# Design review: a minibinder for an Enterococcus DUF7448 protein

The target is a DUF7448 domain-containing protein from Enterococcus, possibly represented here by a single domain.

Target sequence: MWKDYVSLKELKKDLIFKKIVEWSESELILEDGTKLEVVCSEYDCCAYAGGEFKNVKLDAVITDIKIFDKGKRGYNGDGHTSYAEVVVYHNRNEIAKAKCTANDGNGGYYYSVCALKVKDKLCVVTDA

The binder, 82 residues long, starts as: NLELKYEIEDEINGVKVKVRLYGEKHLIITDINGKEILRVDKTKEELKDLSIDLVENPEKYGITEEEAKIAYKAIHRIVREI

Co-folded model of the target and the binder:
């Protein structure tokens, strides 16, 4: 149940200065075969987390990655959802973005963690 | 005179909380009004075990079920900083 996480700075070490050569909604594949994935790293019961990449620019070199908090929203009885965006940069230009969420399930009784995964490393994006 | 090592302000289950770790193991969780939800002296691994016991047995710790869930999530978030 408990997972170990690294900082975004540590996660970035395997990604910086590599080109994106393939992508899907859940992952970017770099020129050396390295995968950057958006995963639900922890969950309980009916809670879930995840994210989707869109509009990825191929053959662009990664120079930075940032995570932006986009707030939380909830309804009485429906629990809460946390929102975030993962943005991948070449210099100051966005070359990929994933919209990410995590919810805490029915009634807010549970939890989930959305994370970036590279190899055996996990970095928290947002949780609930 | 314990030194504040980590402080997190967050909104958990609609409740604004402060989660503070003094020294190596003195953890205090309070809500926005200053009400103390949890005060313990526990190592990182002891906090993981405590978090489960809080949710399963909130009455043992003198807190409501809702406070226990808040404390569980607060512990989850501060443990990542240790």
């Amino acid at each position: 149940m408990w997972k170990d996480y690294v900082s975004l700075k540590e996660l970035k070490k395997d990604l910086i200065f590599k080109k994106i050569v393939e992508w899907s909604e859940s992952e970017l594949i770099l020129e050396d075969g390295t995968k950057l994935e958006v995963v639900c790293s922890e969950y309980d019961c009916c809670a879930y987390a995840g994210g989707e990449f869109k509009n990825v620019k191929l053959d662009a070199v990664i120079t930075d990655i940032k995570i932006f908090d986009k707030g939380k929203r909830g309804y009485n009885g429906d629990g809460h959802t946390s929102y975030a965006e993962v943005v991948v940069y070449h210099n100051r230009n966005e070359i990929a973005k994933a919209k990410c969420t995590a919810n805490d399930g029915n009634g807010g009784y549970y939890y989930s963690v959305c994370a970036l995964k590279v190899k055996d490393k996990l970095c928290v994006v947002t949780d609930a | 005179n314990l030194e504040l090592k980590y402080e997190i302000e967050d909104e958990i289950n609609g409740v604004k909380v402060k989660v503070r770790l003094y020294g190596e193991k003195h953890l205090i969780i309070t809500d926005i009004n200053g009400k103390e939800i949890l005060r313990v002296d526990k190592t990182k691994e002891e906090l993981k075990d405590l978090s489960i016991d809080l949710v399963e047995n909130p009455e043992k710790y003198g807190i409501t079920e809702e406070e226990a869930k808040i404390a569980y999530k607060a512990i989850h978030r501060i443990v990542r900083e240790i």

The site spans strands and loops. The target's strands contribute Glu42, Lys72, Tyr111, Val113, Val124 and Asp127, while its loop residues include Trp2, Asp4, Tyr5, Asp104, Gly108 and Tyr109.

All structures are computer models, and all binding outcomes are predicted from them rather than measured. Each round modifies the incumbent, the best design so far. Below, residues belong to the binder unless labelled as the target's.

## Round 1

With aspartate in place of Glu24, glutamate in place of Asp49, arginine in place of His76 and lysine in place of Arg77, binding is likely to be better. The starting design has no reliable docked arrangement. Now, on helix 2, Arg76 rests against target Trp2 and Tyr111 and forms a salt bridge with target Glu42, while Lys77 pairs with target Asp127. Positions 24 and 49 make no lasting contact, so the helix 2 changes probably matter most, though neither is isolated. All four carry forward.

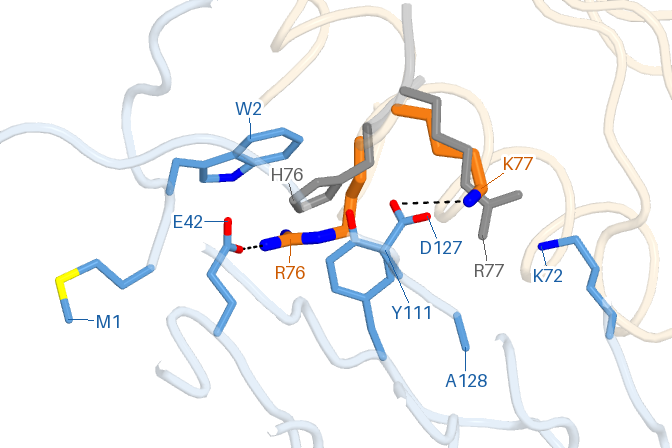
Arginine for His76 and lysine for Arg77 (old side chains gray, new orange), with target Trp2, Glu42, Tyr111 and Asp127 in blue. Here and below, any dashes link polar atoms that lie close in one sampled model; only those that persist from model to model count as bonds in the text.

## Round 2

Arginine in place of Lys48 leaves a weaker predicted binder. Lys48, on helix 1, lies against target Trp2, whereas the variant cannot be docked reliably. Positive charge alone seems insufficient here. The incumbent stays.

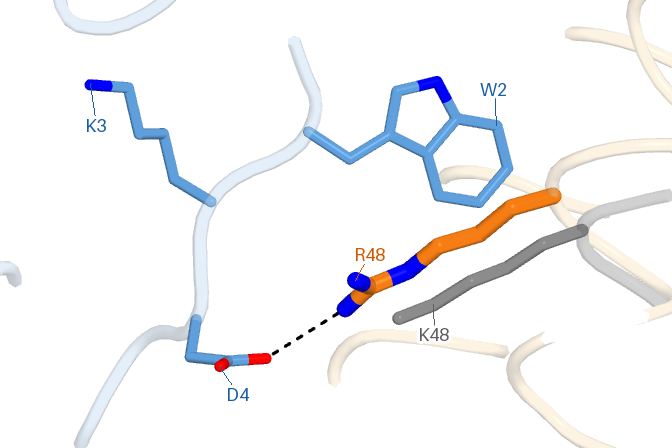
Arginine for Lys48, with target Trp2, Lys3 and Asp4.

## Round 3

Once glutamate in place of Tyr72 and methionine in place of Ile75 are introduced, predicted binding tightens. On helix 2, position 72 stays clear of the target and position 75 only grazes target Trp2, before and after. Ser51 newly settles against that tryptophan, suggesting an indirect benefit. Both changes are kept.

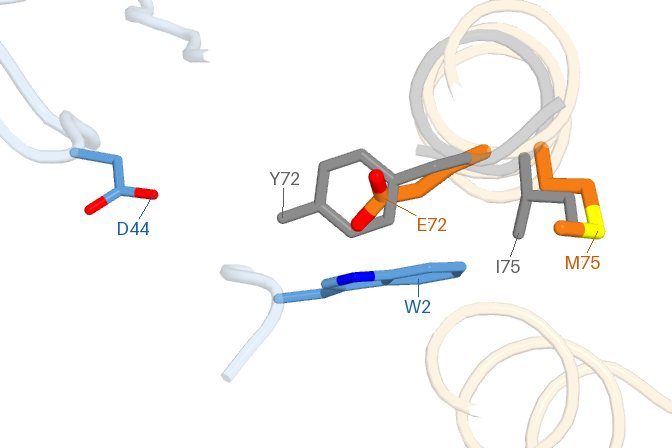
Glutamate for Tyr72 and methionine for Ile75, with target Trp2 and Asp44.

## Round 4

If the binder takes aspartate in place of Thr43, leucine in place of Lys69 and asparagine in place of Glu72, binding is likely to improve. Only position 69, on helix 2, steadily touches the target, and leucine may suit the ring of target Tyr109 better than charged lysine does. Elsewhere, Arg80 gains a salt bridge with target Glu42 but loses contact with target Val124, and Lys77 approaches the like-charged target Lys72. All three changes carry forward.

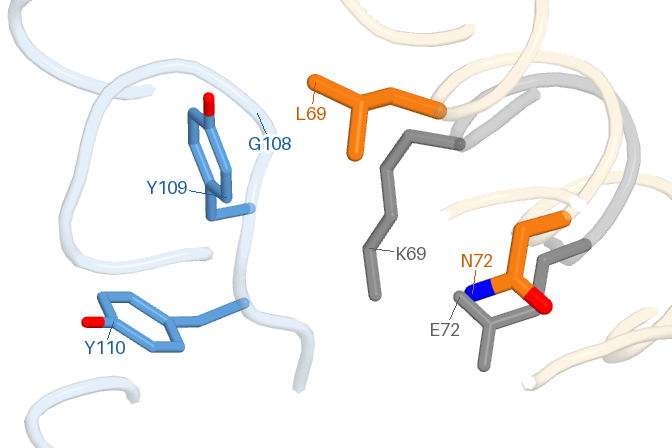
Leucine for Lys69 and asparagine for Glu72, with target Gly108, Tyr109 and Tyr110.

## Round 5

Valine in place of Lys48 leaves a far weaker predicted binder. Contact with target Trp2 disappears, plausibly because valine is too short. The binder shifts, separating Glu11 from target Lys72 and breaking the salt bridge between Lys44 and target Asp4. Lys48 stays.

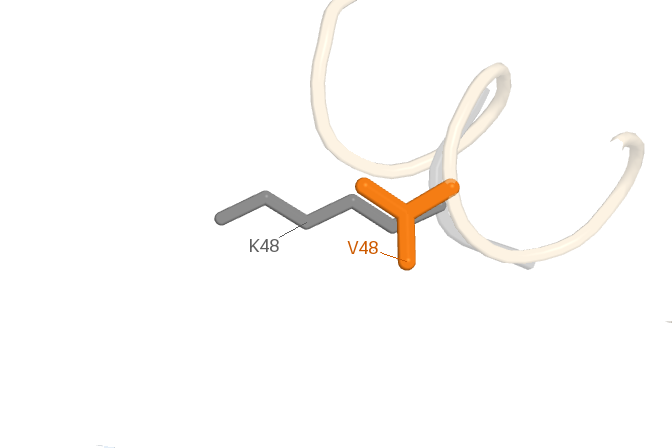
Valine for Lys48, with the old binder laid onto the new pose and no target residue near enough to draw.

## Round 6

Once leucine in place of Lys48 and phenylalanine in place of Lys73 are introduced, predicted binding becomes far weaker, with no dependable pose. In the incumbent, Lys73 on helix 2 pairs with target Asp104, hydrogen-bonds to the backbone of target Tyr110 and touches target Ala128. Phenylalanine cannot supply those polar interactions, though losing Lys48 from target Trp2 may also contribute. Neither change is kept.

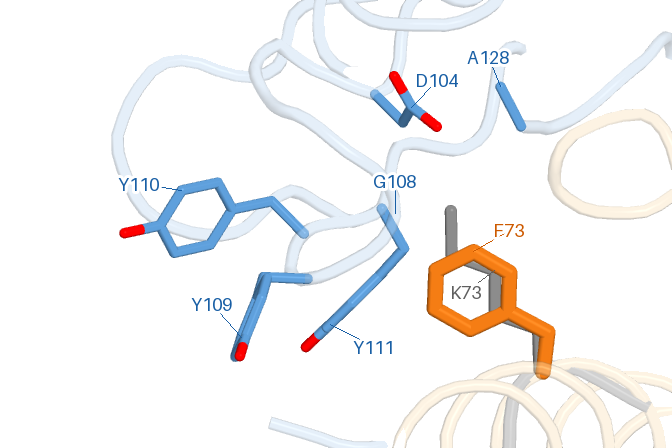
Phenylalanine for Lys73, overlaid on the incumbent's pose, with target Asp104, Tyr110 and Ala128.

## Round 7

With glutamine in place of Asp10, phenylalanine in place of Glu11, tryptophan in place of Arg76 and leucine in place of Lys77, binding is likely to be far poorer. Docking becomes uncertain. Asp10 and Glu11, on strand 1, normally meet target Lys72, while Arg76 and Lys77 pair with target Glu42 and Asp127. Stripping these charges probably destroys the electrostatic match. The incumbent stands.

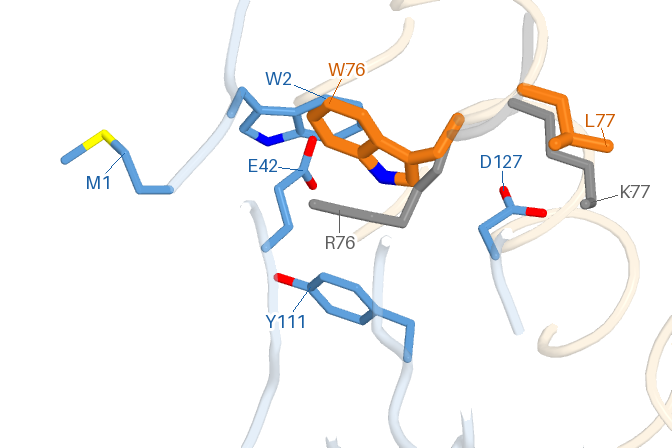
Tryptophan for Arg76 and leucine for Lys77, overlaid on the incumbent's pose, with target Trp2, Glu42 and Asp127.

## Round 8

Aspartate in place of Glu65 leaves predicted binding about equally good. The shorter side chain on helix 2 gives up a hydrogen bond to target Tyr109, which therefore appears dispensable. Glu65 is retained.

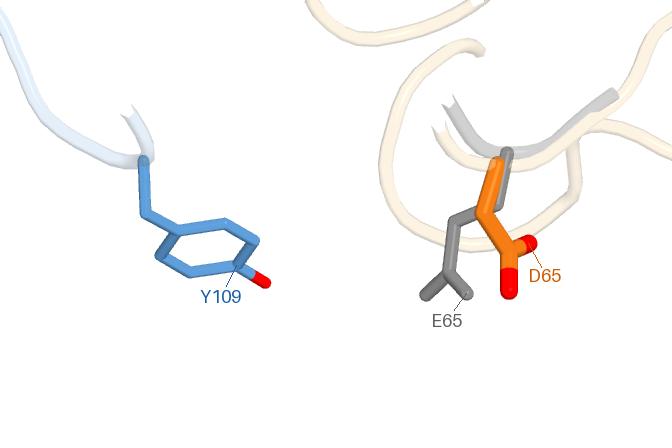
Aspartate for Glu65, with target Tyr109.

## Round 9

Once arginine in place of Lys48 and tyrosines in place of Arg76 and Lys77 are introduced, expected affinity falls sharply. No convincing complex emerges. Neutral tyrosines cannot replace the salt bridges to target Glu42 and Asp127, and Arg48 is already unfavorable alone. None carries forward.

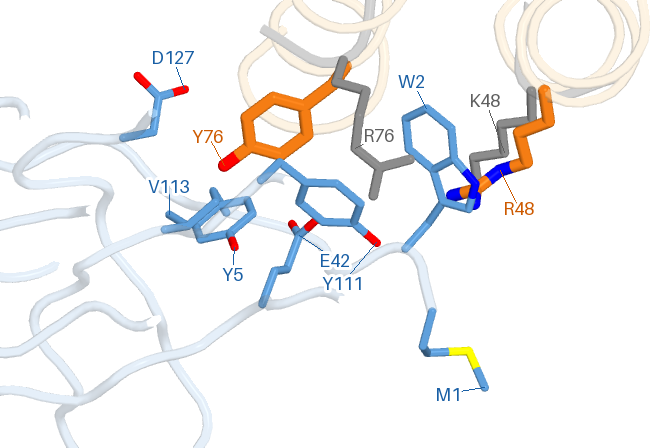
Tyrosine for Arg76 and arginine for Lys48, overlaid on the incumbent's pose, with target Trp2, Glu42 and Tyr111.

## Round 10

If leucine is put in place of Arg80, binding is likely to be far poorer. Arg80, on helix 2, leans on target Tyr5 and bridges target Glu42 and Asp127. With leucine the binder has no reliable placement, suggesting that this acidic patch needs a positive partner. Arg80 stays.

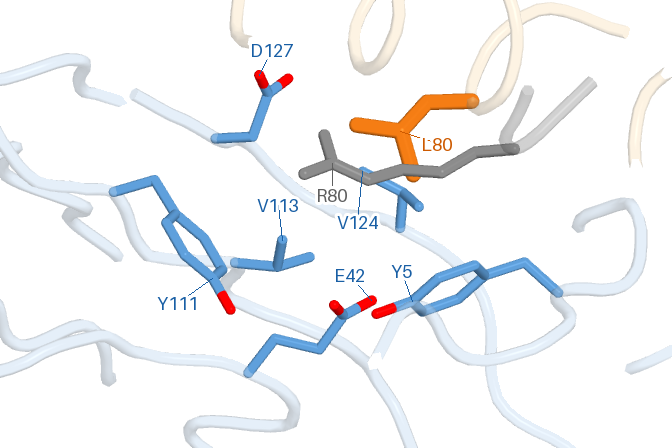
Leucine for Arg80, with target Tyr5, Glu42 and Asp127.

## Round 11

Glutamine in place of Lys44 and asparagine in place of Arg76 leave a far weaker predicted binder, without a settled pose. Neutral amides cannot reproduce the salt bridges from Lys44, on helix 1, to target Asp4 or from Arg76 to target Glu42. Either loss could be responsible, and both changes are dropped.

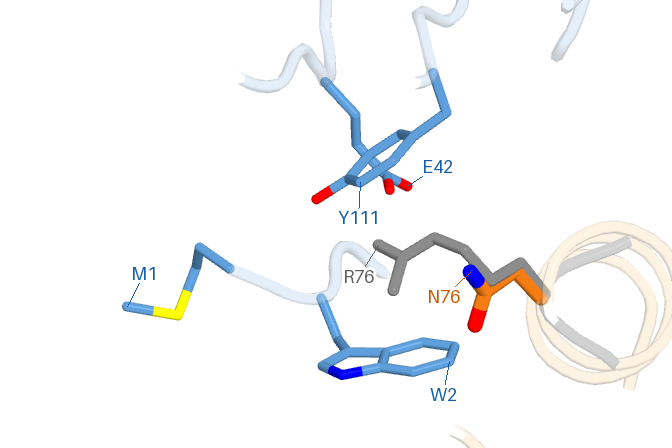
Asparagine for Arg76, overlaid on the incumbent's pose, with target Trp2, Glu42 and Tyr111.

## Round 12

Once isoleucine is introduced in place of Met75, the binder is predicted to bind more tightly. Neither residue holds a steady target contact here, so the contacts do not explain the gain. The change is kept, undoing part of round 3: a favorable group of changes can include one worth reversing later.

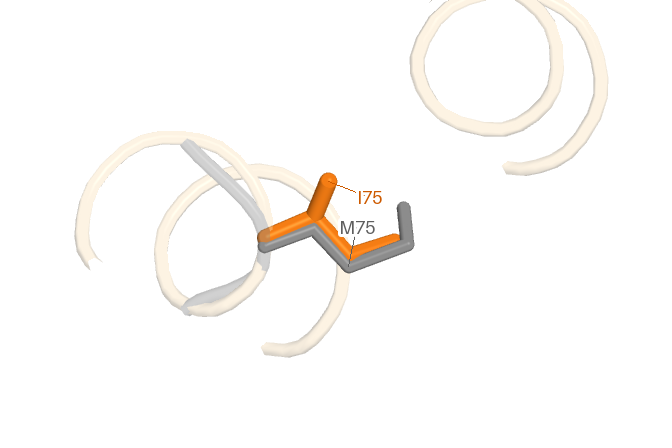
Isoleucine for Met75, with no target residue near enough to draw.

## Round 13

With aspartate in place of Leu69, lysine in place of Arg76 and isoleucine in place of Arg80, binding is likely to be far poorer. The pose becomes unreliable. Aspartate would put charge against target Tyr109, lysine lacks arginine's flat guanidinium group, and isoleucine cannot pair with target Glu42 or Asp127. Any of these could hurt, and the incumbent stays.

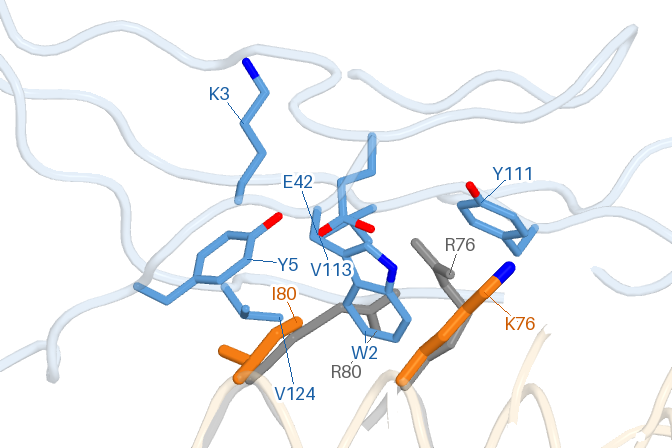
Isoleucine for Arg80 and lysine for Arg76, overlaid on the incumbent's pose, with target Trp2, Tyr5, Glu42 and Tyr111.

## Round 14

Isoleucine in place of Val55 leaves predicted affinity about the same. This helix 1 position loses its contact with target Tyr109, apparently at little cost. Val55 remains.

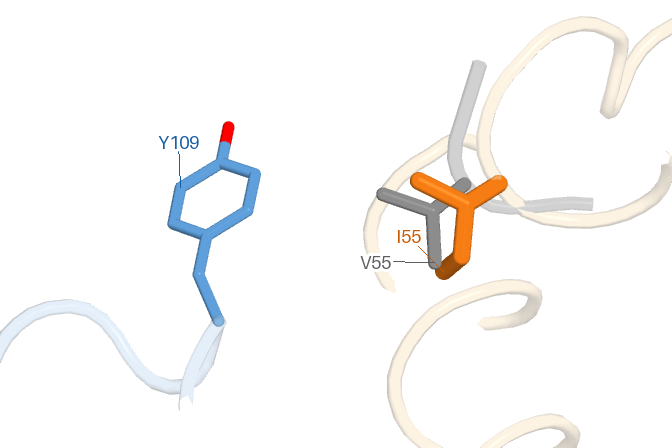
Isoleucine for Val55, with target Tyr109.

## Round 15

Once isoleucine is introduced in place of Arg76, modelled binding becomes far weaker, and no trustworthy pose remains. This round isolates Arg76. A short, branched hydrocarbon offers neither its salt bridge to target Glu42 nor its hydrogen bond to target Tyr111, and may fit target Trp2 poorly. Arg76 stays.

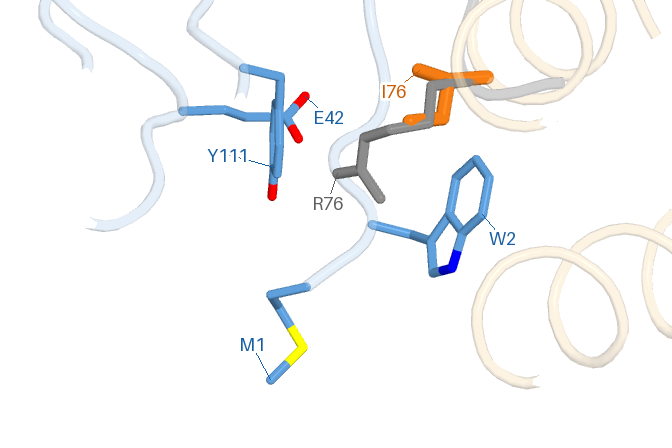
Isoleucine for Arg76, with target Trp2, Glu42 and Tyr111.

## Round 16

If the binder takes aspartate in place of Glu11, arginine in place of Lys48, isoleucine in place of Leu69 and glutamine in place of Arg80, binding is likely to be far poorer.

Much of the interface survives. Asp11 makes a backbone hydrogen bond with target Lys72, Arg48 touches target Trp2 and pairs with target Asp4, and Ile69 meets target Tyr109. Gln80 contacts target Tyr5 and Val124, but offers only a hydrogen bond to target Asp127 instead of arginine's salt bridges. Arg76 also loses its hydrogen bond to target Tyr111, and Lys77 its packing against target Asp127. These helix 2 losses plausibly outweigh the gains. The incumbent stands.

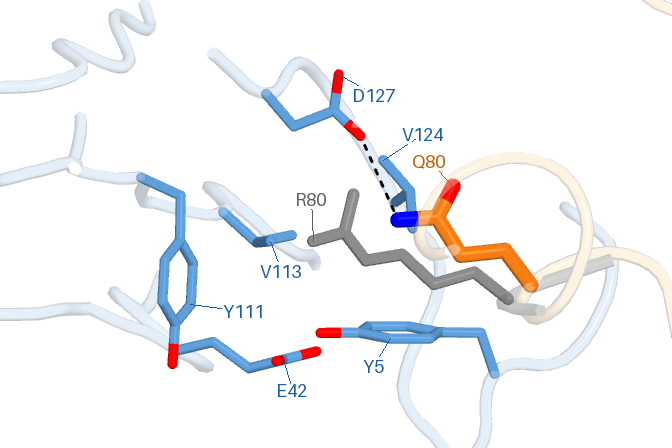
Glutamine for Arg80, with target Tyr5, Glu42, Val124 and Asp127.

## Round 17

Phenylalanine in place of Leu69 leaves a stronger predicted binder. It keeps the contact with target Tyr109 and also reaches target Gly108. The broad ring probably covers this loop better, since glycine leaves the backbone accessible. The change is kept.

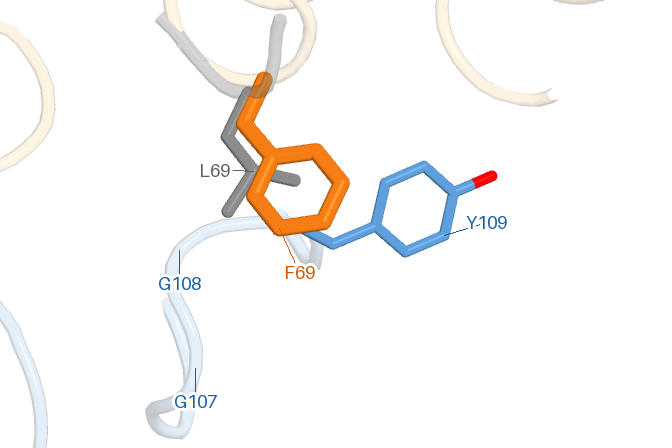
Phenylalanine for Leu69, with target Gly107, Gly108 and Tyr109.

## Round 18

Once arginine in place of Asp10, proline in place of Ser51 and glutamine in place of Arg76 are introduced, predicted binding becomes far weaker and docking uncertain. Arg10 could repel target Lys72, proline may distort helix 1 beside target Trp2, and Gln76 has no charge for target Glu42. None is kept.

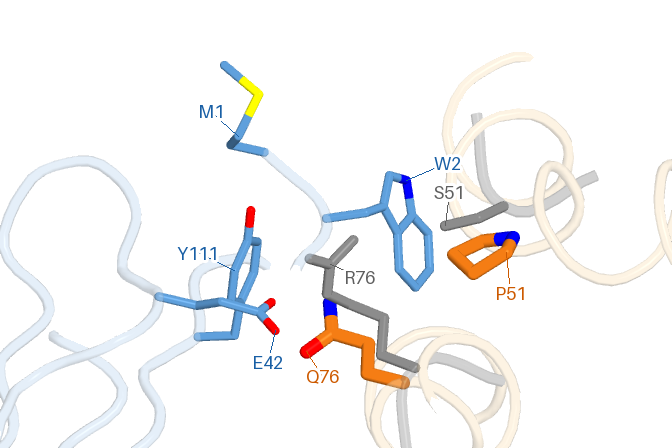
Glutamine for Arg76 and proline for Ser51, overlaid on the incumbent's pose, with target Trp2, Glu42 and Tyr111.

## Final design

The best design overall comes from round 17: NLELKYEIEDEINGVKVKVRLYGDKHLIITDINGKEILRVDKDKEELKELSIDLVENPEKYGITEEEAFIANKAIRKIVREI

It differs from the start at Asp24, Asp43, Glu49, Phe69, Asn72, Arg76 and Lys77. Its interface is confidently modelled and its predicted binding is far better.

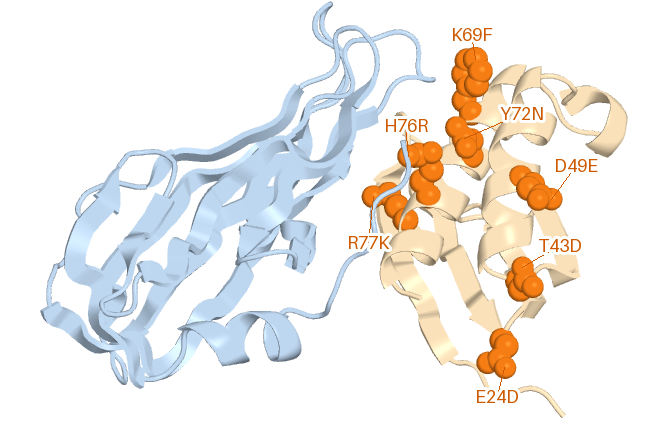
The final complex, with the target pale blue, the binder pale orange and side chains that differ from the start as orange spheres.

## What this target wants

The predictions favor a positively charged face on helix 2. The strongest evidence is for arginine at 76 and 80, where it combines salt bridges to target Glu42, and from position 80 to target Asp127, with packing against aromatic rings. Lysines at 73 and 77 pair with target Asp104 and Asp127, respectively, although neither is tested alone.

Around that core, the models prefer phenylalanine at 69, against target Gly108 and Tyr109, and lysine at 48, against target Trp2. Asp10 and Lys44 add salt bridges of untested individual value. Positions 55 and 65 tolerate the conservative changes tried, and isoleucine is preferred to methionine at 75 for no evident reason.

The predictions argue against hydrophobic or neutral replacements on the charged face, and against valine or even arginine at 48.